Changing a nanobody against pyridoxamine 5-phosphate oxidase

The surface that this nanobody covers on pyridoxamine 5-phosphate oxidase from Acetobacterium is made of a short, methionine-rich helical stretch, part of a strand and the surrounding loops. It is largely nonpolar, with a few polar and charged side chains. Every structure described here, and every gain, loss or lack of effect, is a computed estimate rather than a measurement.

The target sequence: MNEVISYLNECGVFFISTVDGAKPKVRPFGFVMDYEGKLCICTSNKKPFFSQIKSNPSVEICSSKGAKWMRLQGNAVVCTTPESQAKALAVMPMLSGMYSVGDGSFEIIAIEDGIADFNTMTGEHHQVTL

The starting nanobody: QVQLQESGGGLVQPGGSLRLSCAASGLTISNFNMGWFRQAPGKEREFVAMIRYSDGSTDYADSVKGRFTISRDNGKNTVYLQMDSLKPEDTAVYYCAAAFPWAIRLRDPDDVDSWGQGTQVTVSS

Folding the sequences together gives this model.
Amino acid sequence: MNEVISYLNECGVFFISTVDGAKPKVRPFGFVMDYEGKLCICTSNKKPFFSQIKSNPSVEICSSKGAKWMRLQGNAVVCTTPESQAKALAVMPMLSGMYSVGDGSFEIIAIEDGIADFNTMTGEHHQVTL
Amino acid sequence: QVQLQESGGGLVQPGGSLRLSCAASGLTISNFNMGWFRQAPGKEREFVAMIRYSDGSTDYADSVKGRFTISRDNGKNTVYLQMDSLKPEDTAVYYCAAAFPWAIRLRDPDDVDSWGQGTQVTVSS
């Protein structure tokens, strides 16, 4: 877990893919945290991303920096509570420019059953299970 | 709470100019990608212009390039849209938009994290 979150934070921006019917969709994210032993991101429930993960929770996260890159495959599960929202705002205060606890749109999403594969351009590989 | 308050809309003749302002509160504009979208009656909300938080670089829709200029004043926490050589097809409600830094190319309305209330611009003879 710590290696995955540390890597995503080191990259700064990572990309989350979702399924939208028969089509793949992908968009950038910049927030990740460890909340109660789970890798969590956030979104607004007004965005297509949220509707997509509610319909099909299968997601993959990809990020790269230099000669190293990572894929994290898992299932997106809503874990929004006042406590998880407050933790997210504490971890990244700039989120409060858009979100607040209990605002009706701010959602916290855990990546469950996660398997992360780390790769280098020289063929090195290892796997982390979340 | 984030508020984006647009002003400066109105009625103008073709060829005229308007300057829109977006005063922000509850966020610091220099930390976010800022932009303008517009929506004509019966049409989808479309991208007009953006200014990137990191270096202040700008991007424009092809239909407004060379006529519109986005700028910001970080000291006043305000974003501007200078609209010159206005045409009837520029008639729309103009919305200020803010997005997190990772939305580097703010083209899709679904990438916007906060919207203003909108200001009407009408270009008519």

Residues are numbered sequentially along each chain, not by an antibody convention. At the start, the binder makes most of its contacts through CDR3, its third variable loop, with others from CDR1 and the framework. Each trial is made on the baseline, meaning the best design so far, and compared with it.

1. The binder's Asn31 grazes target Met94, while its Asp113 forms a salt bridge with target Lys47 and rests against Met98. Is changing asparagine 31 to isoleucine, together with aspartate 113 to phenylalanine, expected to increase affinity? No, a large decrease is expected, and the baseline stays. The variant cannot be placed reliably on the target. Losing the salt bridge is a plausible cause, but this trial cannot separate the two changes.

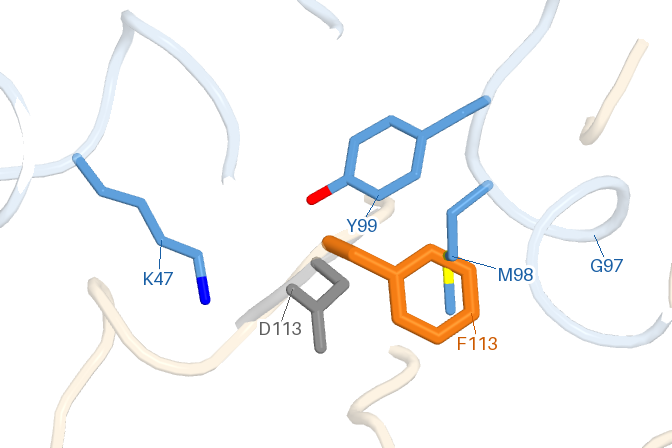
Aspartate 113 to phenylalanine, laid onto the earlier pose, with the old side chain gray, the new one orange and target Lys47, Gly97, Met98 and Tyr99 blue. Each close-up shows one of several predicted models, with close polar atoms joined by dashes; some don't hold up in repeat predictions, and the text doesn't count them.

2. Next to Asp113 and its salt bridge, the binder's Val112 only brushes target Lys47. Does changing valine 112 to aspartate and aspartate 113 to tryptophan raise, lower or preserve predicted binding? It lowers it, and neither change is kept. Asp112 takes over the bridge to Lys47, lies against target Met98 and Tyr99 and hydrogen-bonds to the latter, while Trp113 hardly reaches Met98. Moving the charge along by one residue may compensate only in part.

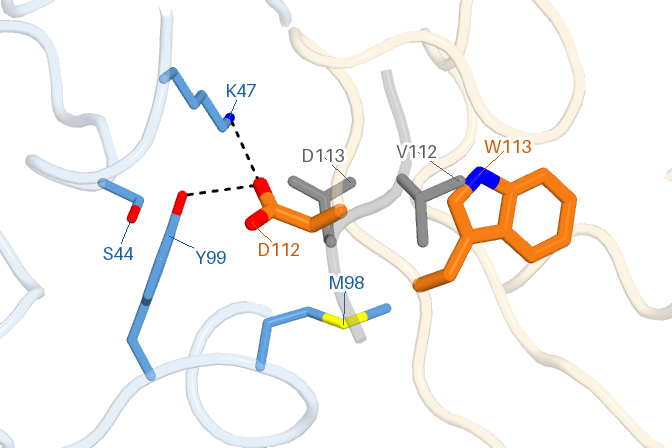
Valine 112 to aspartate and aspartate 113 to tryptophan, with target Ser44, Lys47, Met98 and Tyr99.

3. Suppose we change only aspartate 113 to glycine, removing the side chain that meets target Lys47 and Met98. Is this predicted to be a better binder than the baseline? No, a far poorer one, and it is set aside. No dependable bound arrangement emerges. Glycine offers the lysine no charge and also loosens the backbone, and either could contribute.

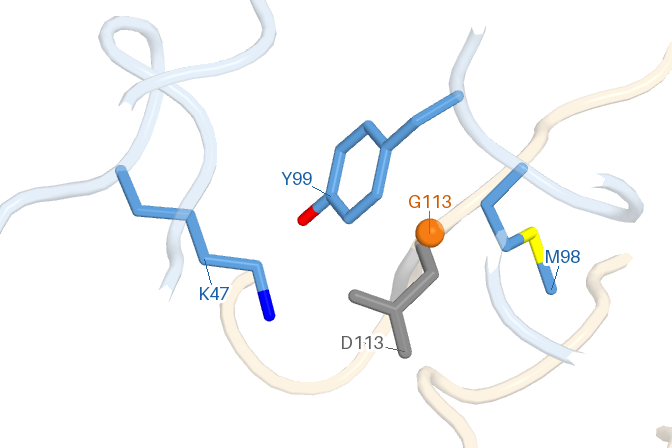
Aspartate 113 to glycine, laid onto the earlier pose, with target Lys47, Met98 and Tyr99.

4. The binder's Phe100 nestles among target Met94, Leu95, Met98 and Tyr99. If you changed phenylalanine 100 to tryptophan, what would you anticipate? The prediction is essentially no change in binding, so phenylalanine stays. Trp100 touches the same residues, and the binder's Trp102 picks up a contact with Met94. This nonpolar patch seems to have room for a larger ring without rewarding it.

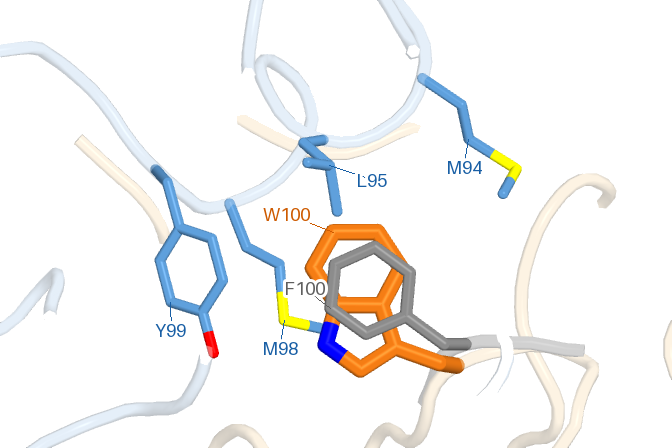
Phenylalanine 100 to tryptophan, with target Met94, Leu95, Met98 and Tyr99.

5. The binder's Trp102 spreads across target Val13, Phe29, Gly30 and Met92. Would changing tryptophan 102 to phenylalanine make the design bind less well? Yes, it is predicted to, and tryptophan is retained. The smaller ring keeps Phe29 and Gly30 but loses Val13 and Met92, although the binder's Leu27 gains contact with target Met98. The full span of the indole is probably needed to cover this patch.

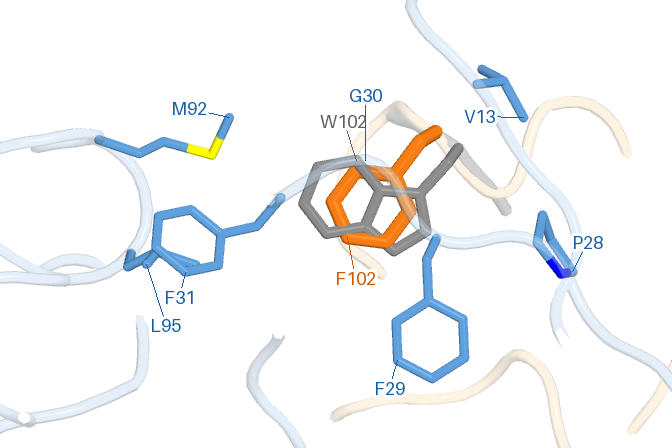
Tryptophan 102 to phenylalanine, with target residues including Val13, Phe29, Gly30 and Met92.

6. Return to the binder's Asp113, which pairs with target Lys47 and leans on Met98. Should you prioritize aspartate 113 to arginine when choosing which binders to make? No, predicted binding falls steeply, and the baseline stands. The modelled complex is too uncertain for its contacts to be read. A positive side chain now replaces the lysine's negative partner, which likely turns attraction into repulsion.

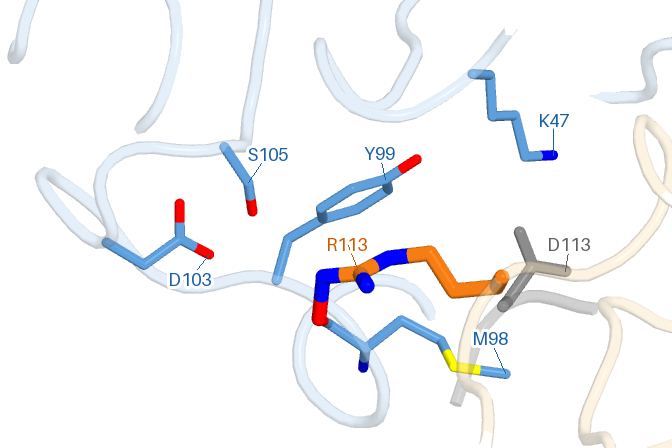
Aspartate 113 to arginine, with target Lys47, Met98, Tyr99, Asp103 and Ser105.

7. Changing phenylalanine 100 to tyrosine adds a hydroxyl to the ring that sits against target Met94, Leu95, Met98 and Tyr99. Is that expected to increase affinity? No, it is expected to stay about level, and the change is not adopted. Tyr100 keeps those contacts and hydrogen-bonds to the backbone of Leu95 and Met98. The new bonds may only repay the cost of taking the hydroxyl out of water.

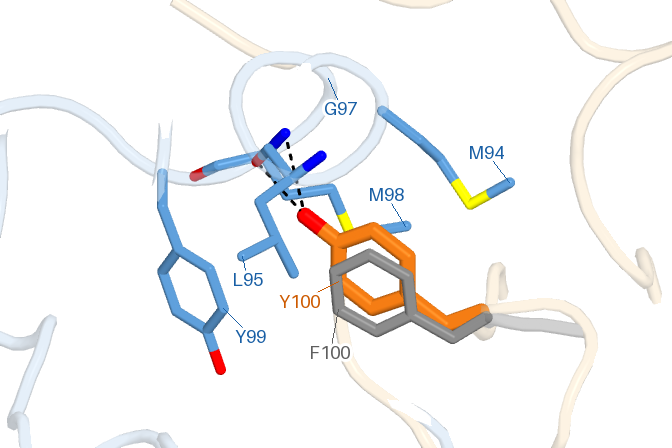
Phenylalanine 100 to tyrosine, with target Met94, Leu95, Gly97, Met98 and Tyr99.

8. The binder's Asn31 lightly touches target Met94, and its Arg105 has no lasting contact with the target. What does changing asparagine 31 to valine and arginine 105 to proline do to predicted binding: raise, lower or preserve it? It raises it, and both changes enter the baseline. Val31 still only skims Met94 and Pro105 finds no regular partner, so the contacts do not explain the gain. Proline might stiffen CDR3 in a useful shape, but neither change can be credited alone.

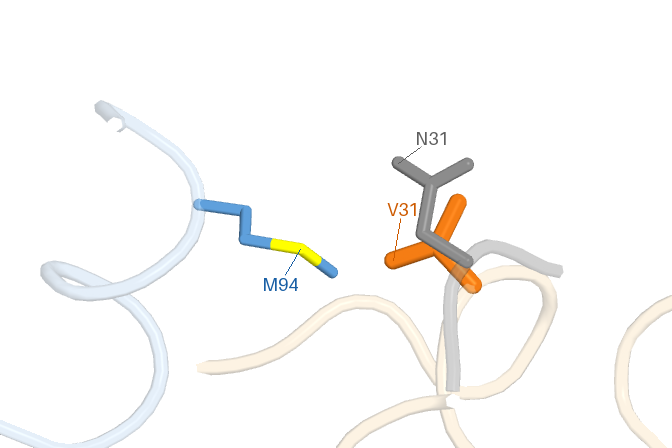
Asparagine 31 to valine, with target Met94.

9. In this baseline, the binder's Asp113 still engages target Lys47 and Met98. Does changing aspartate 113 to serine give a better binder? No, it is predicted to give a poorer one, so aspartate remains. Ser113 stays against Met98, but the salt bridge is gone. A small polar group apparently cannot stand in for the negative charge.

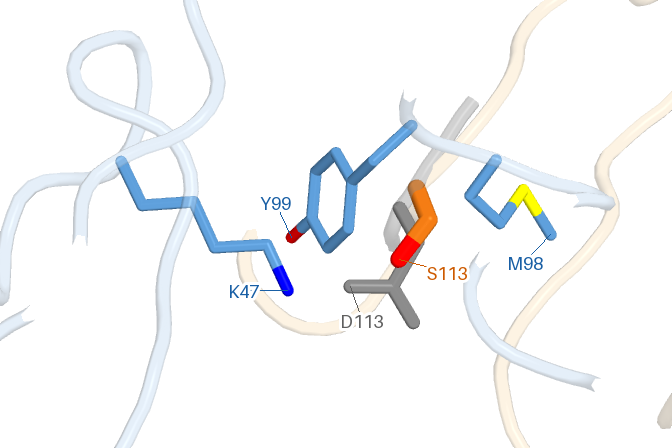
Aspartate 113 to serine, with target Lys47, Met98 and Tyr99.

10. Over in CDR2, the binder's Arg52 makes no consistent contact with the target. What would you anticipate from changing arginine 52 to serine? Computed binding is essentially unchanged, and the baseline keeps its arginine. Ser52 does not engage the target either, which is probably why so large a difference in size and charge matters so little.

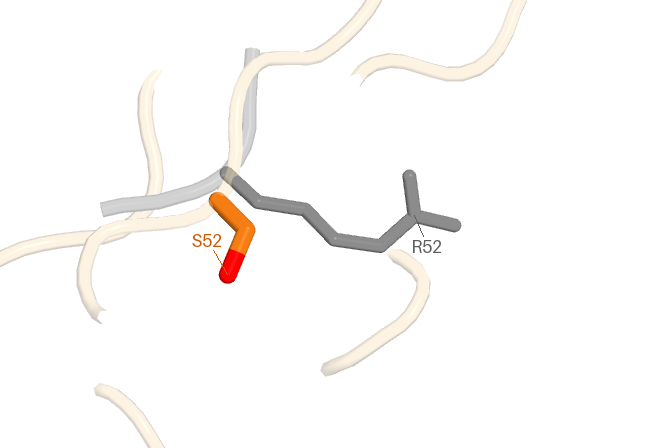
Arginine 52 to serine, with no target residue near enough to be drawn.

11. In CDR1, the binder's Leu27 just reaches target Gly97. Would a variant changing leucine 27 to asparagine bind less well than the baseline? No, it is predicted to bind better, and it becomes the baseline. Asn27 settles against Gly97, and the binder's Gln1 now lies against target Met98 and Tyr99 and hydrogen-bonds to Asp103. A polar side chain may suit the exposed backbone at the glycine, and may let the nanobody's nearby N-terminus draw closer.

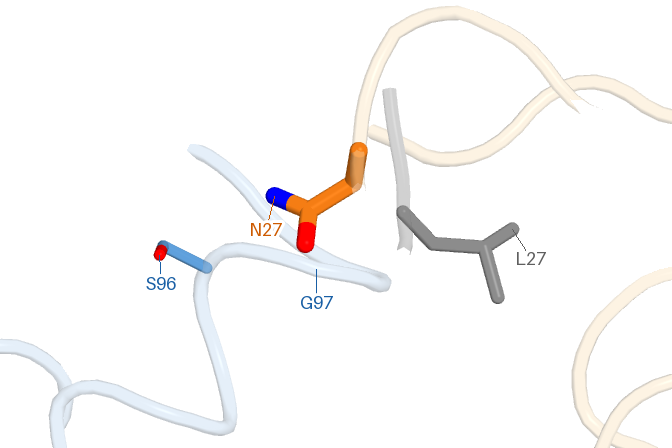
Leucine 27 to asparagine, with target Ser96 and Gly97.

12. Changing phenylalanine 100 to alanine leaves a methyl group where the binder's ring meets target Met94, Leu95, Met98 and Tyr99. Does this variant deserve priority? No, predicted binding drops a long way, and the change is discarded. Ala100 reaches only Met98, and the binder's Val2 loses its own contact with that methionine. The ring seems both to fill the nonpolar patch and to help seat other parts of the binder.

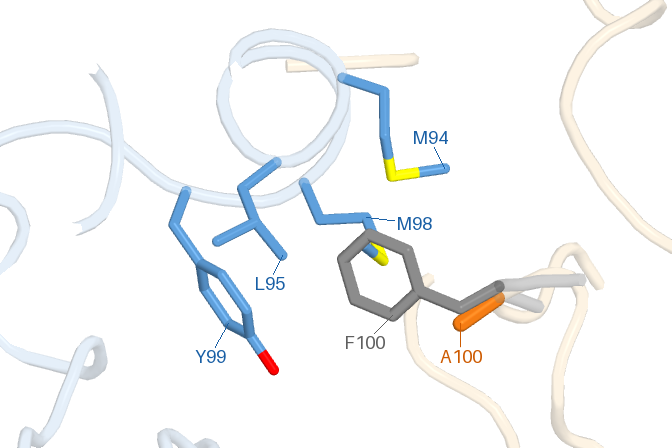
Phenylalanine 100 to alanine, with target Met94, Leu95, Met98 and Tyr99.

13. The binder's Phe32, in CDR1, lies over target Gly97 and Met98. Should we expect higher affinity from changing phenylalanine 32 to glutamine? No, a decrease is expected, and the baseline holds. Gln32 keeps Met98 but gives up Gly97. A flat ring probably covers this part of the helix better than a flexible, polar side chain can.

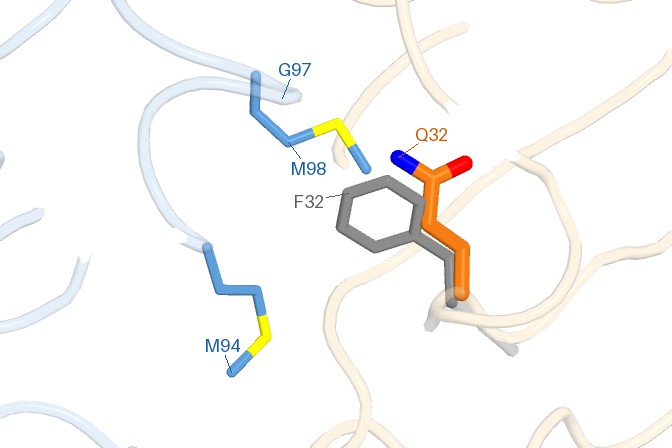
Phenylalanine 32 to glutamine, with target Met94, Gly97 and Met98.

14. The binder's Ile104 belongs to CDR3 but has no persistent contact with the target. Does changing isoleucine 104 to leucine strengthen, weaken or preserve modelled binding? It preserves it, and the baseline is left as it is. Leu104 likewise has no settled partner on the target. The two side chains are alike in size and greasiness, so the exchange presumably disturbs little.

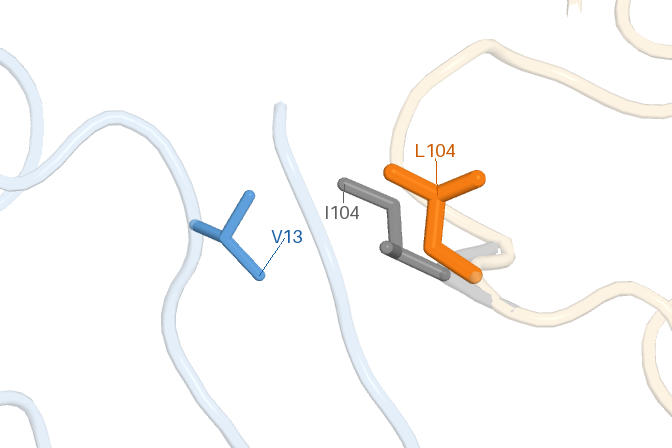
Isoleucine 104 to leucine, with target Val13.

15. Now take aspartate 113 to tryptophan on its own, replacing the binder's partner for target Lys47 and Met98 while Val112 stays in place. Is this version a better binder than the baseline? No, it is predicted to be much poorer, and it is dropped. Yet Trp113 presses against target Lys47, Met98 and Tyr99 and hydrogen-bonds to the tyrosine. The binder's Trp102 also reaches target Pro28, and the backbones of binder Asp110 and Val112 hydrogen-bond to Lys47. All this added contact apparently cannot replace the charge pair. The milder loss in trial 2, where Asp112 supplies a charge, fits that reading, although the baselines differ.

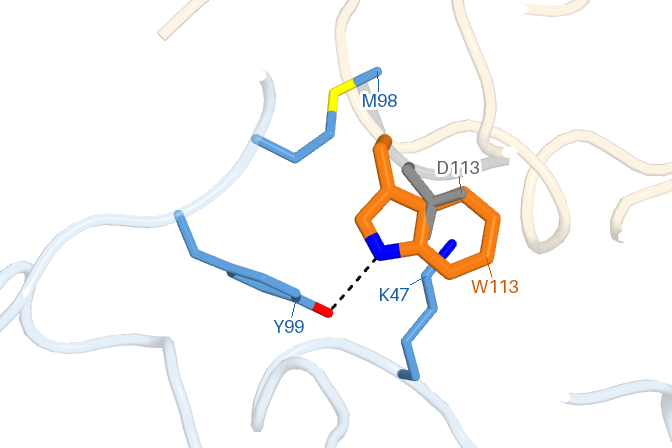
Aspartate 113 to tryptophan, with target Lys47, Met98 and Tyr99.

16. The baseline now carries Asn27, Val31 and Pro105, and its Phe100 still sits among target Met94, Leu95, Met98 and Tyr99. If you tried phenylalanine 100 to tyrosine here, what would you anticipate? A large decline in binding is predicted, and phenylalanine stays. Tyr100 makes the same contacts and backbone hydrogen bonds as in trial 7, but the binder's Gln1 no longer rests on Tyr99. That alone hardly explains so large a drop. Perhaps the interface, with the N-terminus drawn in, has less freedom to accommodate a hydroxyl.

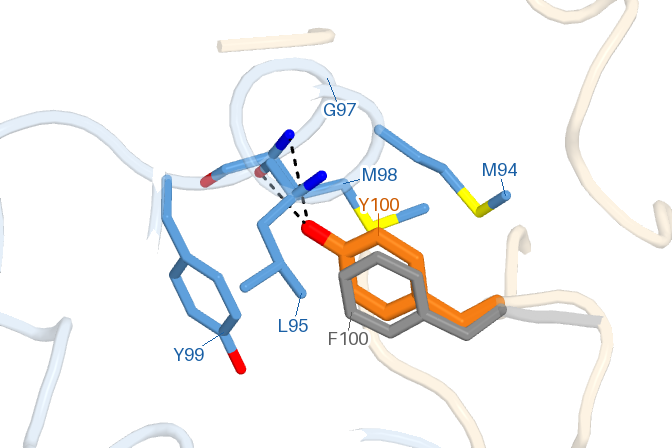
Phenylalanine 100 to tyrosine, with target Met94, Leu95, Gly97, Met98 and Tyr99.

17. Changing isoleucine 104 to phenylalanine puts an aromatic ring at a binder position that has no regular contact with the target. Should you prioritize it? Yes, predicted binding rises, and the change joins the baseline. Phe104 forms no stable contact with the target either, so the contacts leave the gain unexplained. The ring might support the shape of CDR3 in a way that isoleucine and leucine do not.

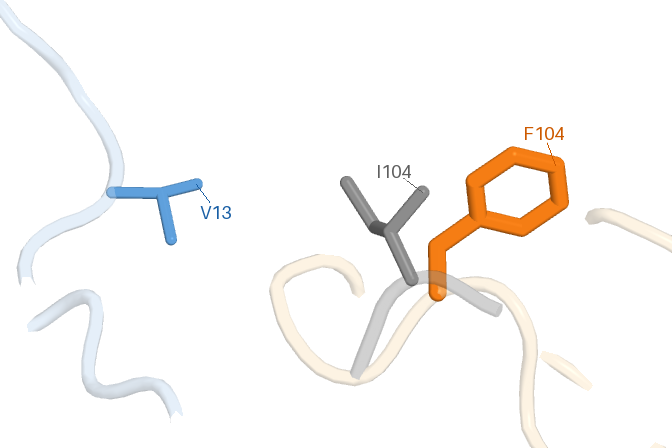
Isoleucine 104 to phenylalanine, with target Val13.

The best design overall comes from trial 17 and combines leucine 27 to asparagine, asparagine 31 to valine, isoleucine 104 to phenylalanine and arginine 105 to proline. It is predicted to bind far better than the starting nanobody, and its interface is modelled with confidence.

Its sequence: QVQLQESGGGLVQPGGSLRLSCAASGNTISVFNMGWFRQAPGKEREFVAMIRYSDGSTDYADSVKGRFTISRDNGKNTVYLQMDSLKPEDTAVYYCAAAFPWAFPLRDPDDVDSWGQGTQVTVSS

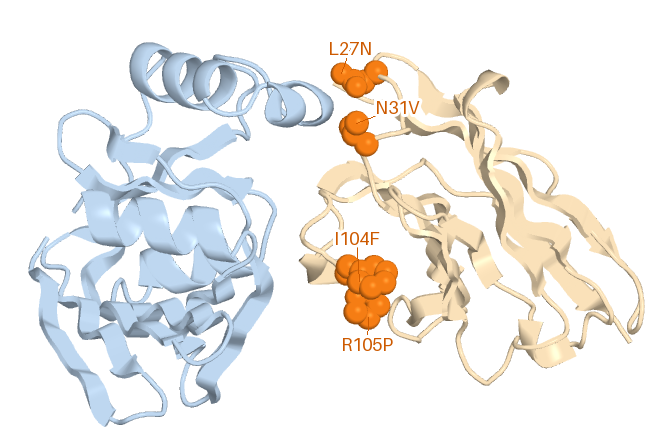
The whole final complex, with the target pale blue, the binder pale orange and the side chains that differ from the start as orange spheres.

What, then, does this target want from a binder? The predictions favor a negative charge facing target Lys47, supplied by Asp113, and aromatic side chains over the nonpolar surface. On the binder, that means Phe100 against target Met94, Leu95, Met98 and Tyr99, the broad ring of Trp102 across target Val13, Phe29, Gly30 and Met92, and Phe32 over target Gly97 and Met98.

Around that core, they favor binder Asn27 beside target Gly97, with the N-terminus lying close. In the final model, binder Gln1 touches target Met98 and Tyr99 and hydrogen-bonds to Ser100 and Asp103, while binder Val2 shares a backbone hydrogen bond with Gly97. They also favor the binder's Phe104, and Val31 with Pro105 as a pair, even though these residues make little or no contact with the target.

The predictions argue against removing or reversing the charge at binder position 113, shrinking the side chains at 100 or 102, and trading the ring at 32 for glutamine. Tyrosine at 100 is also best avoided, since it is neutral in the starting design but costly in a later one. On this surface, extra contacts do not by themselves mean better predicted binding, and a change tolerated on one baseline needs checking again on another.